The target is a bacterial DUF5615 domain-containing protein.

Target sequence: MLSLLSDENFNGDIVRGLFLRQPNLDLLRVQDVGLREVDDPAILAWAAINGRILLTHDRATMPDFAYNRLVSGESMAGIFVVNDRMPIRQAIDELLLLIDCSEQAEWKGIVLYLPL

Starting nanobody (VHH), numbered sequentially along the chain: EVQLVESGGGLVQPGRSLTLSCAASGFTVSSNLMGWYRQAPGKQRELVAAILRRSTMYADSVKGRFTISRDNAKNSIYLQMNSLRPEDTALYYCAAKRLNGESRYWGQGTQVTVSS

Co-folded model of the target and the binder:
């Protein structure tokens, strides 16, 4: 239901758990689309062009880059900032709620923090 | 400033229904993430239901029994709880989260006790 992009440092255990629970999940990793070691503004630009919500643990800088895009009038498909201290099971459960219960367009221009 | 005031909790028998209400002030419910959380003794606070724009989200344990709704004119959200079970016993909190930020606000909670 959602198209997602995980950044390079996003916890692989969360990604694996999501796929175990939803094998048809539309999630790409930045390393799988040739964006390894690309800076955060370029990752956000790519995600916006491809209409993908970004998954990240970076609460320190990624939201600021997203805000800068919006102030500049540029598009942003959405960001889910997952606290890196969340229990893995809780992160998987909350992400699956979002994936199953929301629509892609609802997240345009939104930075959402998890836990919910 | 921002205030969330819950009401509607109480003691009920299993199988009965309750409606919780949360009135917000200093915060617009229609443009932000709103939710209900609960905390049973000795357990972590957990998401029960959330509403953002046109989308609703439910924990698996309450799906089909509980319904979250919003009244924009009264700047309020509700939780209709049907077919209550002893395991639904908890302190229920209204929560609000600003989009594009880390700010989260909590009410003081309303107790729901389900017992024979």
């Amino acid at each position: 239901m959602l198209s997602l992009l995980s950044d390079e440092n996003f916890n692989g255990d969360i990604v694996r758990g999501l796929f175990l629970r939803q094998p048809n999940l539309d999630l790409l990793r930045v390393q799988d689309v040739g964006l390894r070691e690309v800076d955060d503004p370029a990752i956000l630009a790519w995600a916006a062009i491809n209409g993908r919500i970004l998954l990240t643990h970076d609460r320190a800088t990624m939201p600021d880059f997203a805000y800068n895009r919006l102030v500049s009038g540029e598009s942003m498909a959405g960001i889910f900032v997952v606290n890196d201290r969340m229990p893995i099971r809780q992160a998987i459960d909350e992400l699956l709620l979002l994936i199953d219960c929301s629509e892609q367009a609802e997240w345009k221009g939104i930075v959402l923090y998890l836990p919910l | 400033e921002v205030q969330l005031v819950e009401s509607g909790g109480g003691l009920v028998q299993p199988g009965r229904s309750l409606t919780l209400s949360c009135a917000a002030s200093g915060f617009t419910v229609s443009s932000n993430l709103m939710g209900w959380y609960r905390q049973a003794p000795g357990k972590q606070r957990e998401l029960v239901a959330a509403i953002l724009r046109r989308s609703t989200m439910y924990a698996d344990s309450v799906k089909g029994r509980f319904t979250i709704s919003r009244d924009n004119a009264k700047n309020s959200i509700y939780l209709q709880m049907n077919s209550l079970r002893p395991e639904d016993t908890a302190l229920y909190y209204c929560a609000a989260k600003r989009l594009n930020g880390e700010s989260r606000y909590w009410g003081q909670g309303t107790q729901v006790t389900v017992s024979s």

All structures and outcomes described here are model predictions, and none comes from an experiment.

## Variant 1: K97V

The K97V variant is predicted to bind more weakly than the starting design, which serves as the first baseline. K97, in the binder's CDR3, lies against target Y113 and hydrogen-bonds to its backbone. With valine there, the complex cannot be modelled with confidence. A short, branched hydrocarbon has neither the reach of lysine nor a hydrogen-bond donor, which probably accounts for the loss. K97 stays.

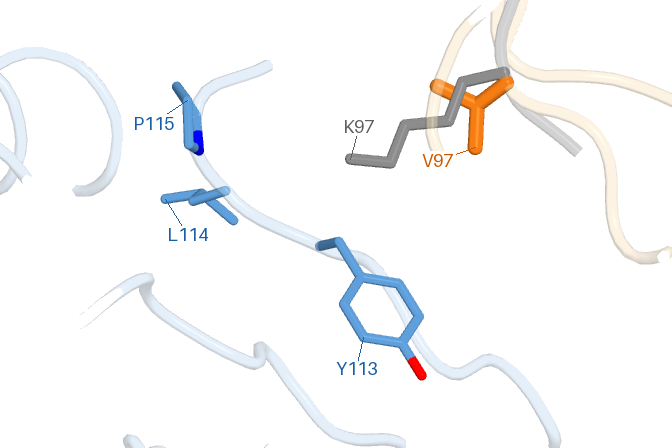
K97V, laid onto the baseline pose beside target Y113, L114 and P115, with the old side chain in gray, the new one in orange and target residues in blue. Only one of the repeated predictions is pictured each time, with dashes for its possible hydrogen bonds; the discussion ignores those that don't recur across predictions.

## Variant 2: S103A

In the predictions, S103A appears to boost binding. Neither serine nor alanine at this CDR3 position keeps a steady contact with the target, although binder K97 now also rests against target L116. The effect seems to be indirect, perhaps a small adjustment in how the loop sits. S103A enters the baseline.

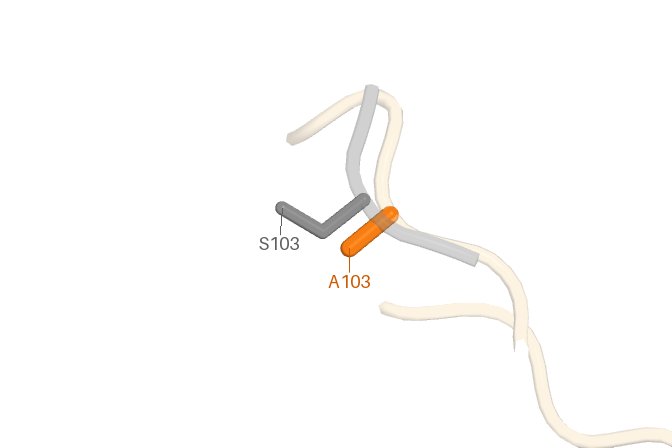
S103A, with no target residue near enough to be drawn.

## Variant 3: L99V+N100G+E102K

There is reason to expect that L99V+N100G+E102K makes binding much weaker. All three CDR3 positions engage the target in the baseline. Binder L99 meets target I110. Binder N100 pairs backbone to backbone with V111 in a target strand, makes a second hydrogen bond to that backbone, and both touches and hydrogen-bonds to target Y67. Binder E102 forms a salt bridge with target R59 and leans on target Y113.

The variant has no reliable pose. Valine shortens a hydrophobic contact, glycine may loosen the paired backbone, and lysine would bring a positive charge toward an arginine. Any of these could contribute, and none is kept.

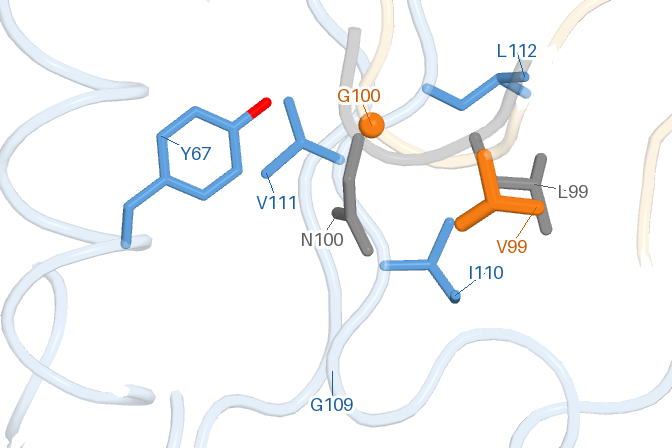
N100G and L99V, laid onto the baseline pose near target Y67 and G109 through L112.

## Variant 4: A103P

Set against the baseline, the A103P variant is predicted to bind far more weakly. Binder A103 has no lasting contact with the target, yet proline leaves the binding mode uncertain, so lost contacts at this position are not the explanation. Proline restricts the backbone and removes an amide hydrogen, and it may distort CDR3 between two residues that do reach the target, E102 and R104. Alanine is retained.

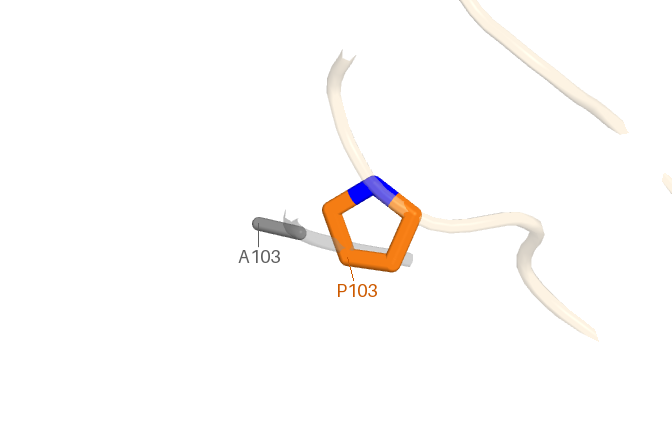
A103P, which has no target residue close enough to show.

## Variant 5: R53N+N100V+G101M

As modelled, R53N+N100V+G101M appears to compromise binding severely. In the baseline, R53 of CDR2 hydrogen-bonds to the backbone of target E106. In CDR3, N100 bonds to target Y67 and V111, while G101 only grazes target Y67, V111 and Y113.

No dependable arrangement emerges for the variant. Asparagine may be too short to stand in for arginine, valine has no polar side chain, and methionine may not fit where glycine sits. Their separate effects are unknown, and the baseline is unchanged.

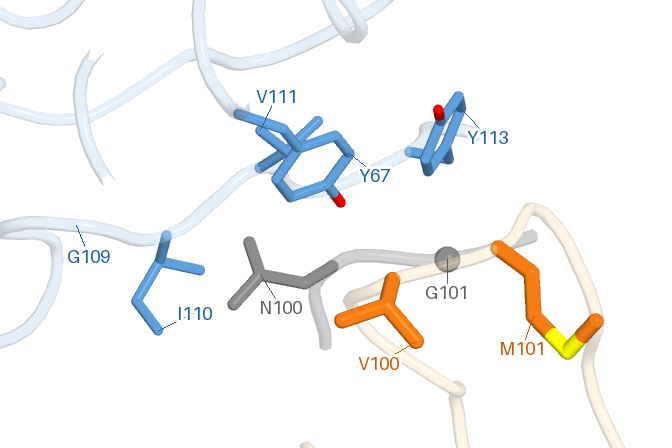
N100V and G101M beside target Y67, G109, I110, V111 and Y113.

## Variant 6: S55E

S55E is expected to make binding to the target much weaker. S55, in the binder's CDR2, sits against target S102 and hydrogen-bonds to target E106. The glutamate variant cannot be placed with confidence. The likely reason is that a small hydrogen-bond donor gives way to a larger carboxylate, which would repel the very residue that serine bonds to. S55 stays.

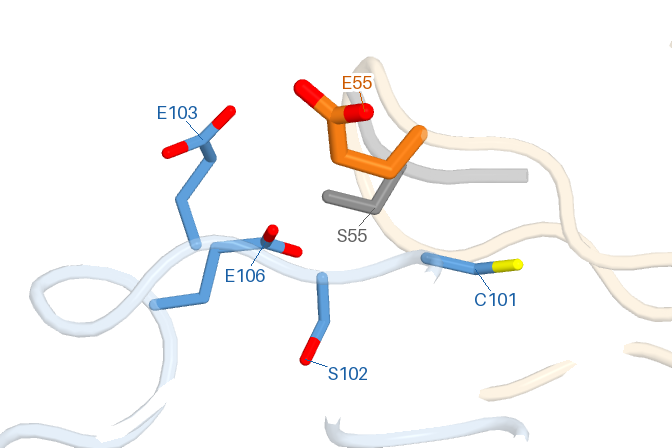
S55E with target C101, S102, E103 and E106.

## Variant 7: M57R

Compared with the baseline, the M57R variant has far weaker predicted binding. M57 of CDR2 lies across L97, L98 and C101, a nonpolar patch on a target helix. Methionine is flexible and hydrophobic, so it can mould itself to such a surface. Arginine gives no trustworthy pose, plausibly because its charged tip would have to shed water against side chains that offer little in return. The swap is discarded.

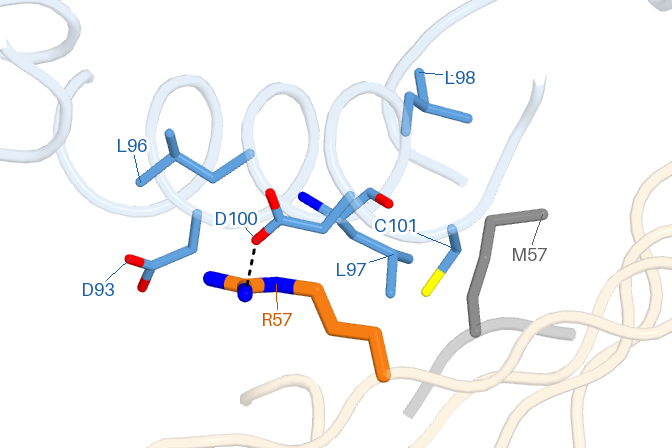
M57R facing target D93, L96, L97, L98, D100 and C101.

## Variant 8: G101S

By prediction, G101S appears to strengthen binding. Serine at this CDR3 position brushes target Y67, V111 and Y113 as lightly as glycine does, so the contacts do not explain the gain. One possibility is that serine limits the loop's flexibility while adding little bulk. G101S joins S103A in the baseline.

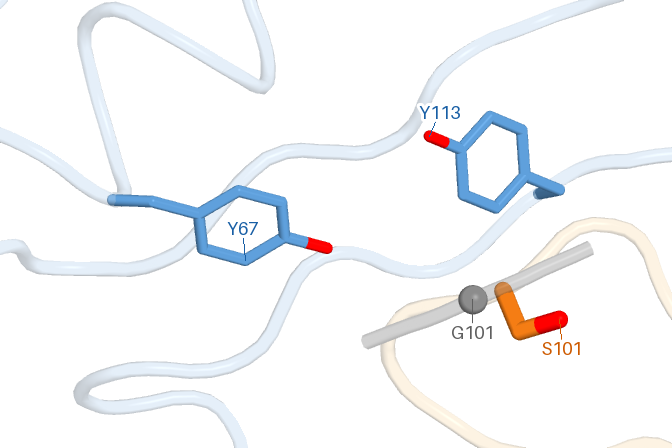
G101S near target Y67 and Y113.

## Variant 9: S55R+N100I+R104I

There is reason to expect much weaker binding from S55R+N100I+R104I. Each swap replaces a hydrogen-bonding residue of the binder: S55 bonds to target E106, N100 to target Y67 and V111, and R104, in CDR3, to the backbone of the target's last residue, L116.

Where the variant would sit is unresolved. Isoleucine cannot make side-chain hydrogen bonds at either position, and arginine may be too large for the site of S55 even though its charge complements target E106. The loss cannot be assigned to one swap, and all three are dropped.

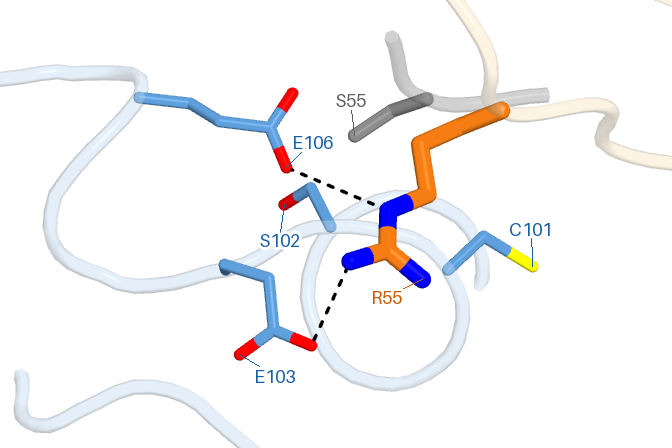
S55R alongside target C101, S102, E103 and E106.

## Variant 10: K97Q

Relative to the baseline, the K97Q variant is computed to bind more weakly. Binder K97 at this stage hydrogen-bonds to the backbones of target Y113 and P115 and rests against target L116. Glutamine keeps only the bond to Y113. Binder R104 picks up a bond to the backbone of target P115, apparently without making up the difference.

Taken with K97V, this suggests that the target's C-terminal stretch favors a long, positively charged side chain able to reach more than one carbonyl. Lysine is kept.

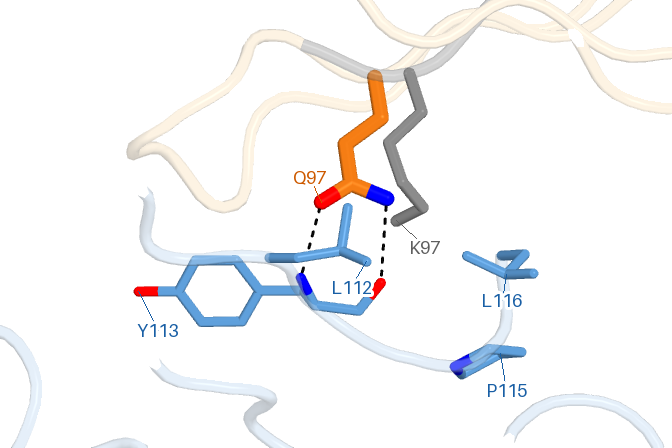
K97Q with target L112, Y113, P115 and L116.

## Variant 11: N32Y+M57Y+N100F

In the modelling, N32Y+M57Y+N100F appears to impair binding greatly. N32, in CDR1, has no consistent partner on the target. Binder M57 covers target L97, L98 and C101, and binder N100 engages target Y67 and V111. With three aromatic rings introduced together, no convincing complex is found. At least one may be too bulky or rigid for its site, but this variant does not show which. The baseline stands.

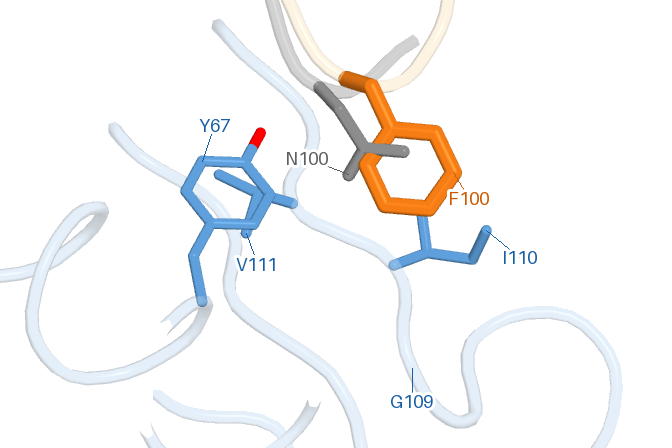
N100F near target Y67, G109, I110 and V111.

## Variant 12: N32A+L52F+N100F

N32A+L52F+N100F can be expected to make binding stronger. Binder A32, like the asparagine it replaces, has no steady target contact. In CDR2, L52 touches only target W107, whereas F52 spans both E106 and W107. Its neighbours also engage target E106 further: R53 now packs against it, and the backbone of R54 hydrogen-bonds to it.

In CDR3, F100 gives up the contacts with target Y67 and one hydrogen bond to V111. It preserves the backbone pairing with V111 and settles against target L70, I110 and V111, nonpolar residues well suited to a phenyl ring. Binder R104 also gains packing against target L116.

Broader packing by both loops is a plausible cause, though this variant alone cannot divide the credit. It does suggest that N100F was not by itself responsible for the previous result. All three swaps enter the baseline.

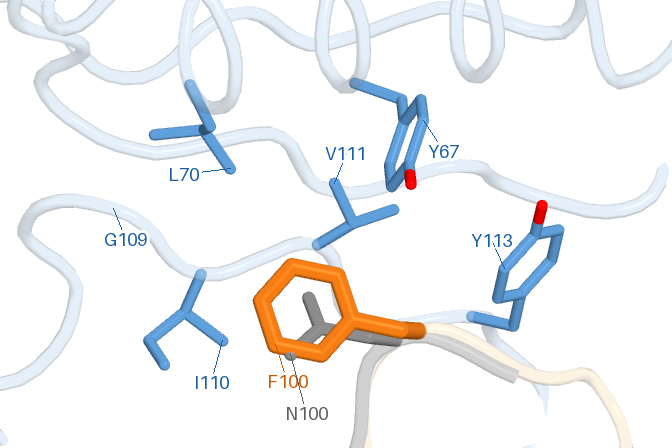
N100F among target Y67, L70, G109, I110, V111 and Y113.

## Variant 13: F52K

Against the new baseline, the F52K variant is predicted to bind far more weakly. Lysine still touches target W107, and it trades the ring's packing on target E106 for a salt bridge and a hydrogen bond to that residue's backbone. Meanwhile, binder R53 loses its packing against E106, and binder R54 loses its hydrogen bond.

A new salt bridge need not be a net gain, because charged groups give up favorable interactions with water to form it. Here it seems a poor substitute for the ring's broad surface and the neighbouring contacts that accompany it. F52 stays.

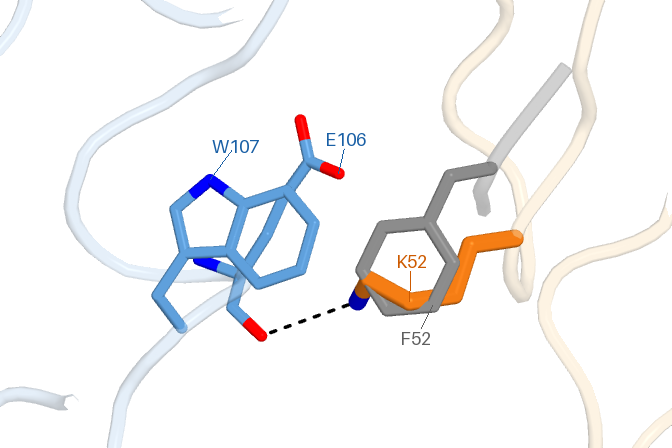
F52K beside target E106 and W107.

## Variant 14: S55T+M57R+F100N

The predictions indicate that S55T+M57R+F100N sharply reduces binding. The swaps alter three of the binder's footholds: S55 on target S102 and E106, M57 on target L97, L98 and C101, and F100 on target L70, I110 and V111. The resulting pose is too uncertain to interpret.

M57R caused a large predicted loss on its own and may be sufficient here. The extra methyl of threonine and the removal of the phenyl ring cannot be judged separately. None of the swaps is carried forward.

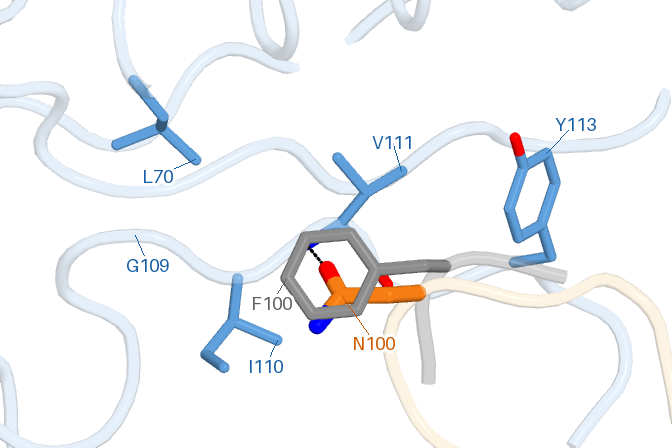
F100N with target L70, G109, I110, V111 and Y113.

## Variant 15: F52L

There is reason to expect that F52L, which restores the starting residue, makes binding much weaker. Leucine keeps the contact with target W107 but no longer covers target E106, and binder R53 also stops packing against E106.

This reversal isolates position 52 and supports L52F as an important part of the gain in variant 12. Since both leucine and lysine fall well short, the site probably rewards the size and flat shape of the ring more than hydrophobicity or complementary charge alone. F52 remains in the baseline.

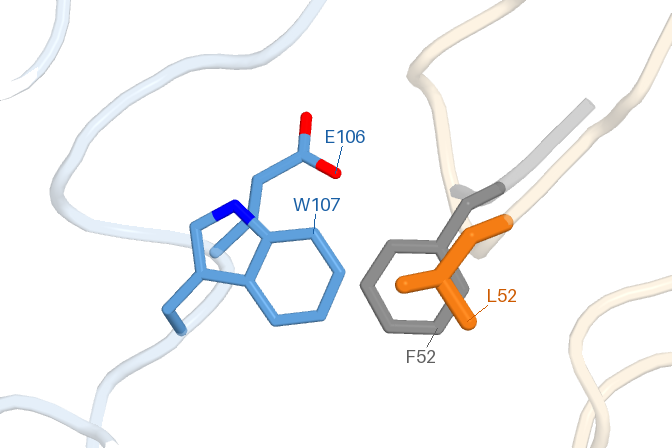
F52L next to target E106 and W107.

## Variant 16: F100M

The F100M variant and the baseline are predicted to bind about equally well. Methionine preserves the backbone pairing with target V111 and the packing against I110 and V111, while exchanging target L70 for Y67. This position seems to accept a sizeable nonpolar side chain whether or not it is aromatic. With no clear gain, the baseline keeps F100.

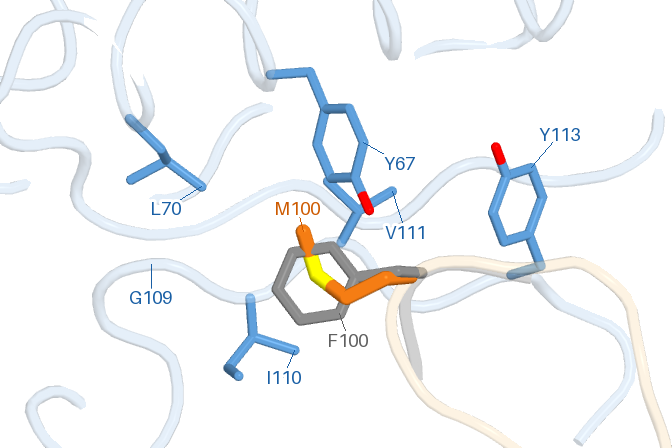
F100M among target Y67, L70, G109, I110, V111 and Y113.

## The final design

The best design overall is variant 12, which carries N32A+L52F+N100F+G101S+S103A relative to the start. Its predicted binding is far stronger than that of the starting nanobody, and its interface is modelled with confidence.

Final sequence: EVQLVESGGGLVQPGRSLTLSCAASGFTVSSALMGWYRQAPGKQRELVAAIFRRSTMYADSVKGRFTISRDNAKNSIYLQMNSLRPEDTALYYCAAKRLFSEARYWGQGTQVTVSS

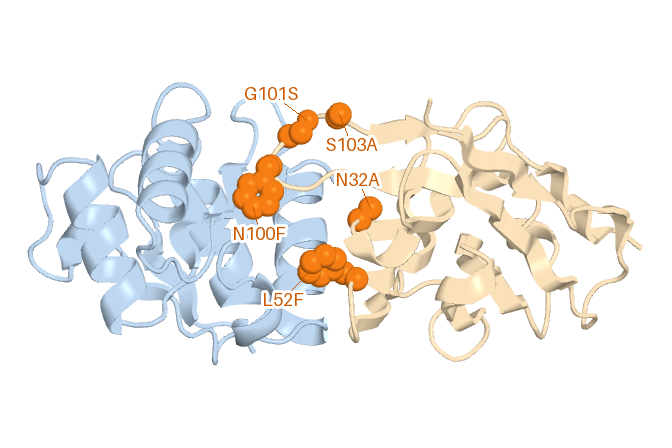
The whole final complex, with the target in pale blue, the binder in pale orange and the side chains that differ from the start as orange spheres.

## What this target wants from a binder

In CDR2, the predictions favor phenylalanine at 52 to cover target E106 and W107, a small hydrogen-bond donor such as serine at 55 for target E106, and a flexible nonpolar residue such as methionine at 57 for target L97, L98 and C101. Binder R53 and R54 add further hydrogen bonds to E106.

In CDR3, they favor backbone pairing between position 100 and target V111, with phenylalanine or methionine covering target I110 and V111. Lysine is preferred at 97, where it reaches the backbones of target Y113 and P115. Binder L99 on target I110, E102 on target R59 and Y113, and R104 and framework Y37 on target L116 complete the interface, although none of these was varied alone. Positions with little or no contact also matter: serine is favored over glycine at 101, and alanine over serine at 103.

The single swaps argue against leucine or lysine at binder position 52, a negative charge at 55, arginine at 57, shorter neutral residues at 97 and proline at 103. Overall, the predictions favor a binder that covers the target's nonpolar patches broadly while keeping its hydrogen bonds to E106 and to the target's C-terminal backbone.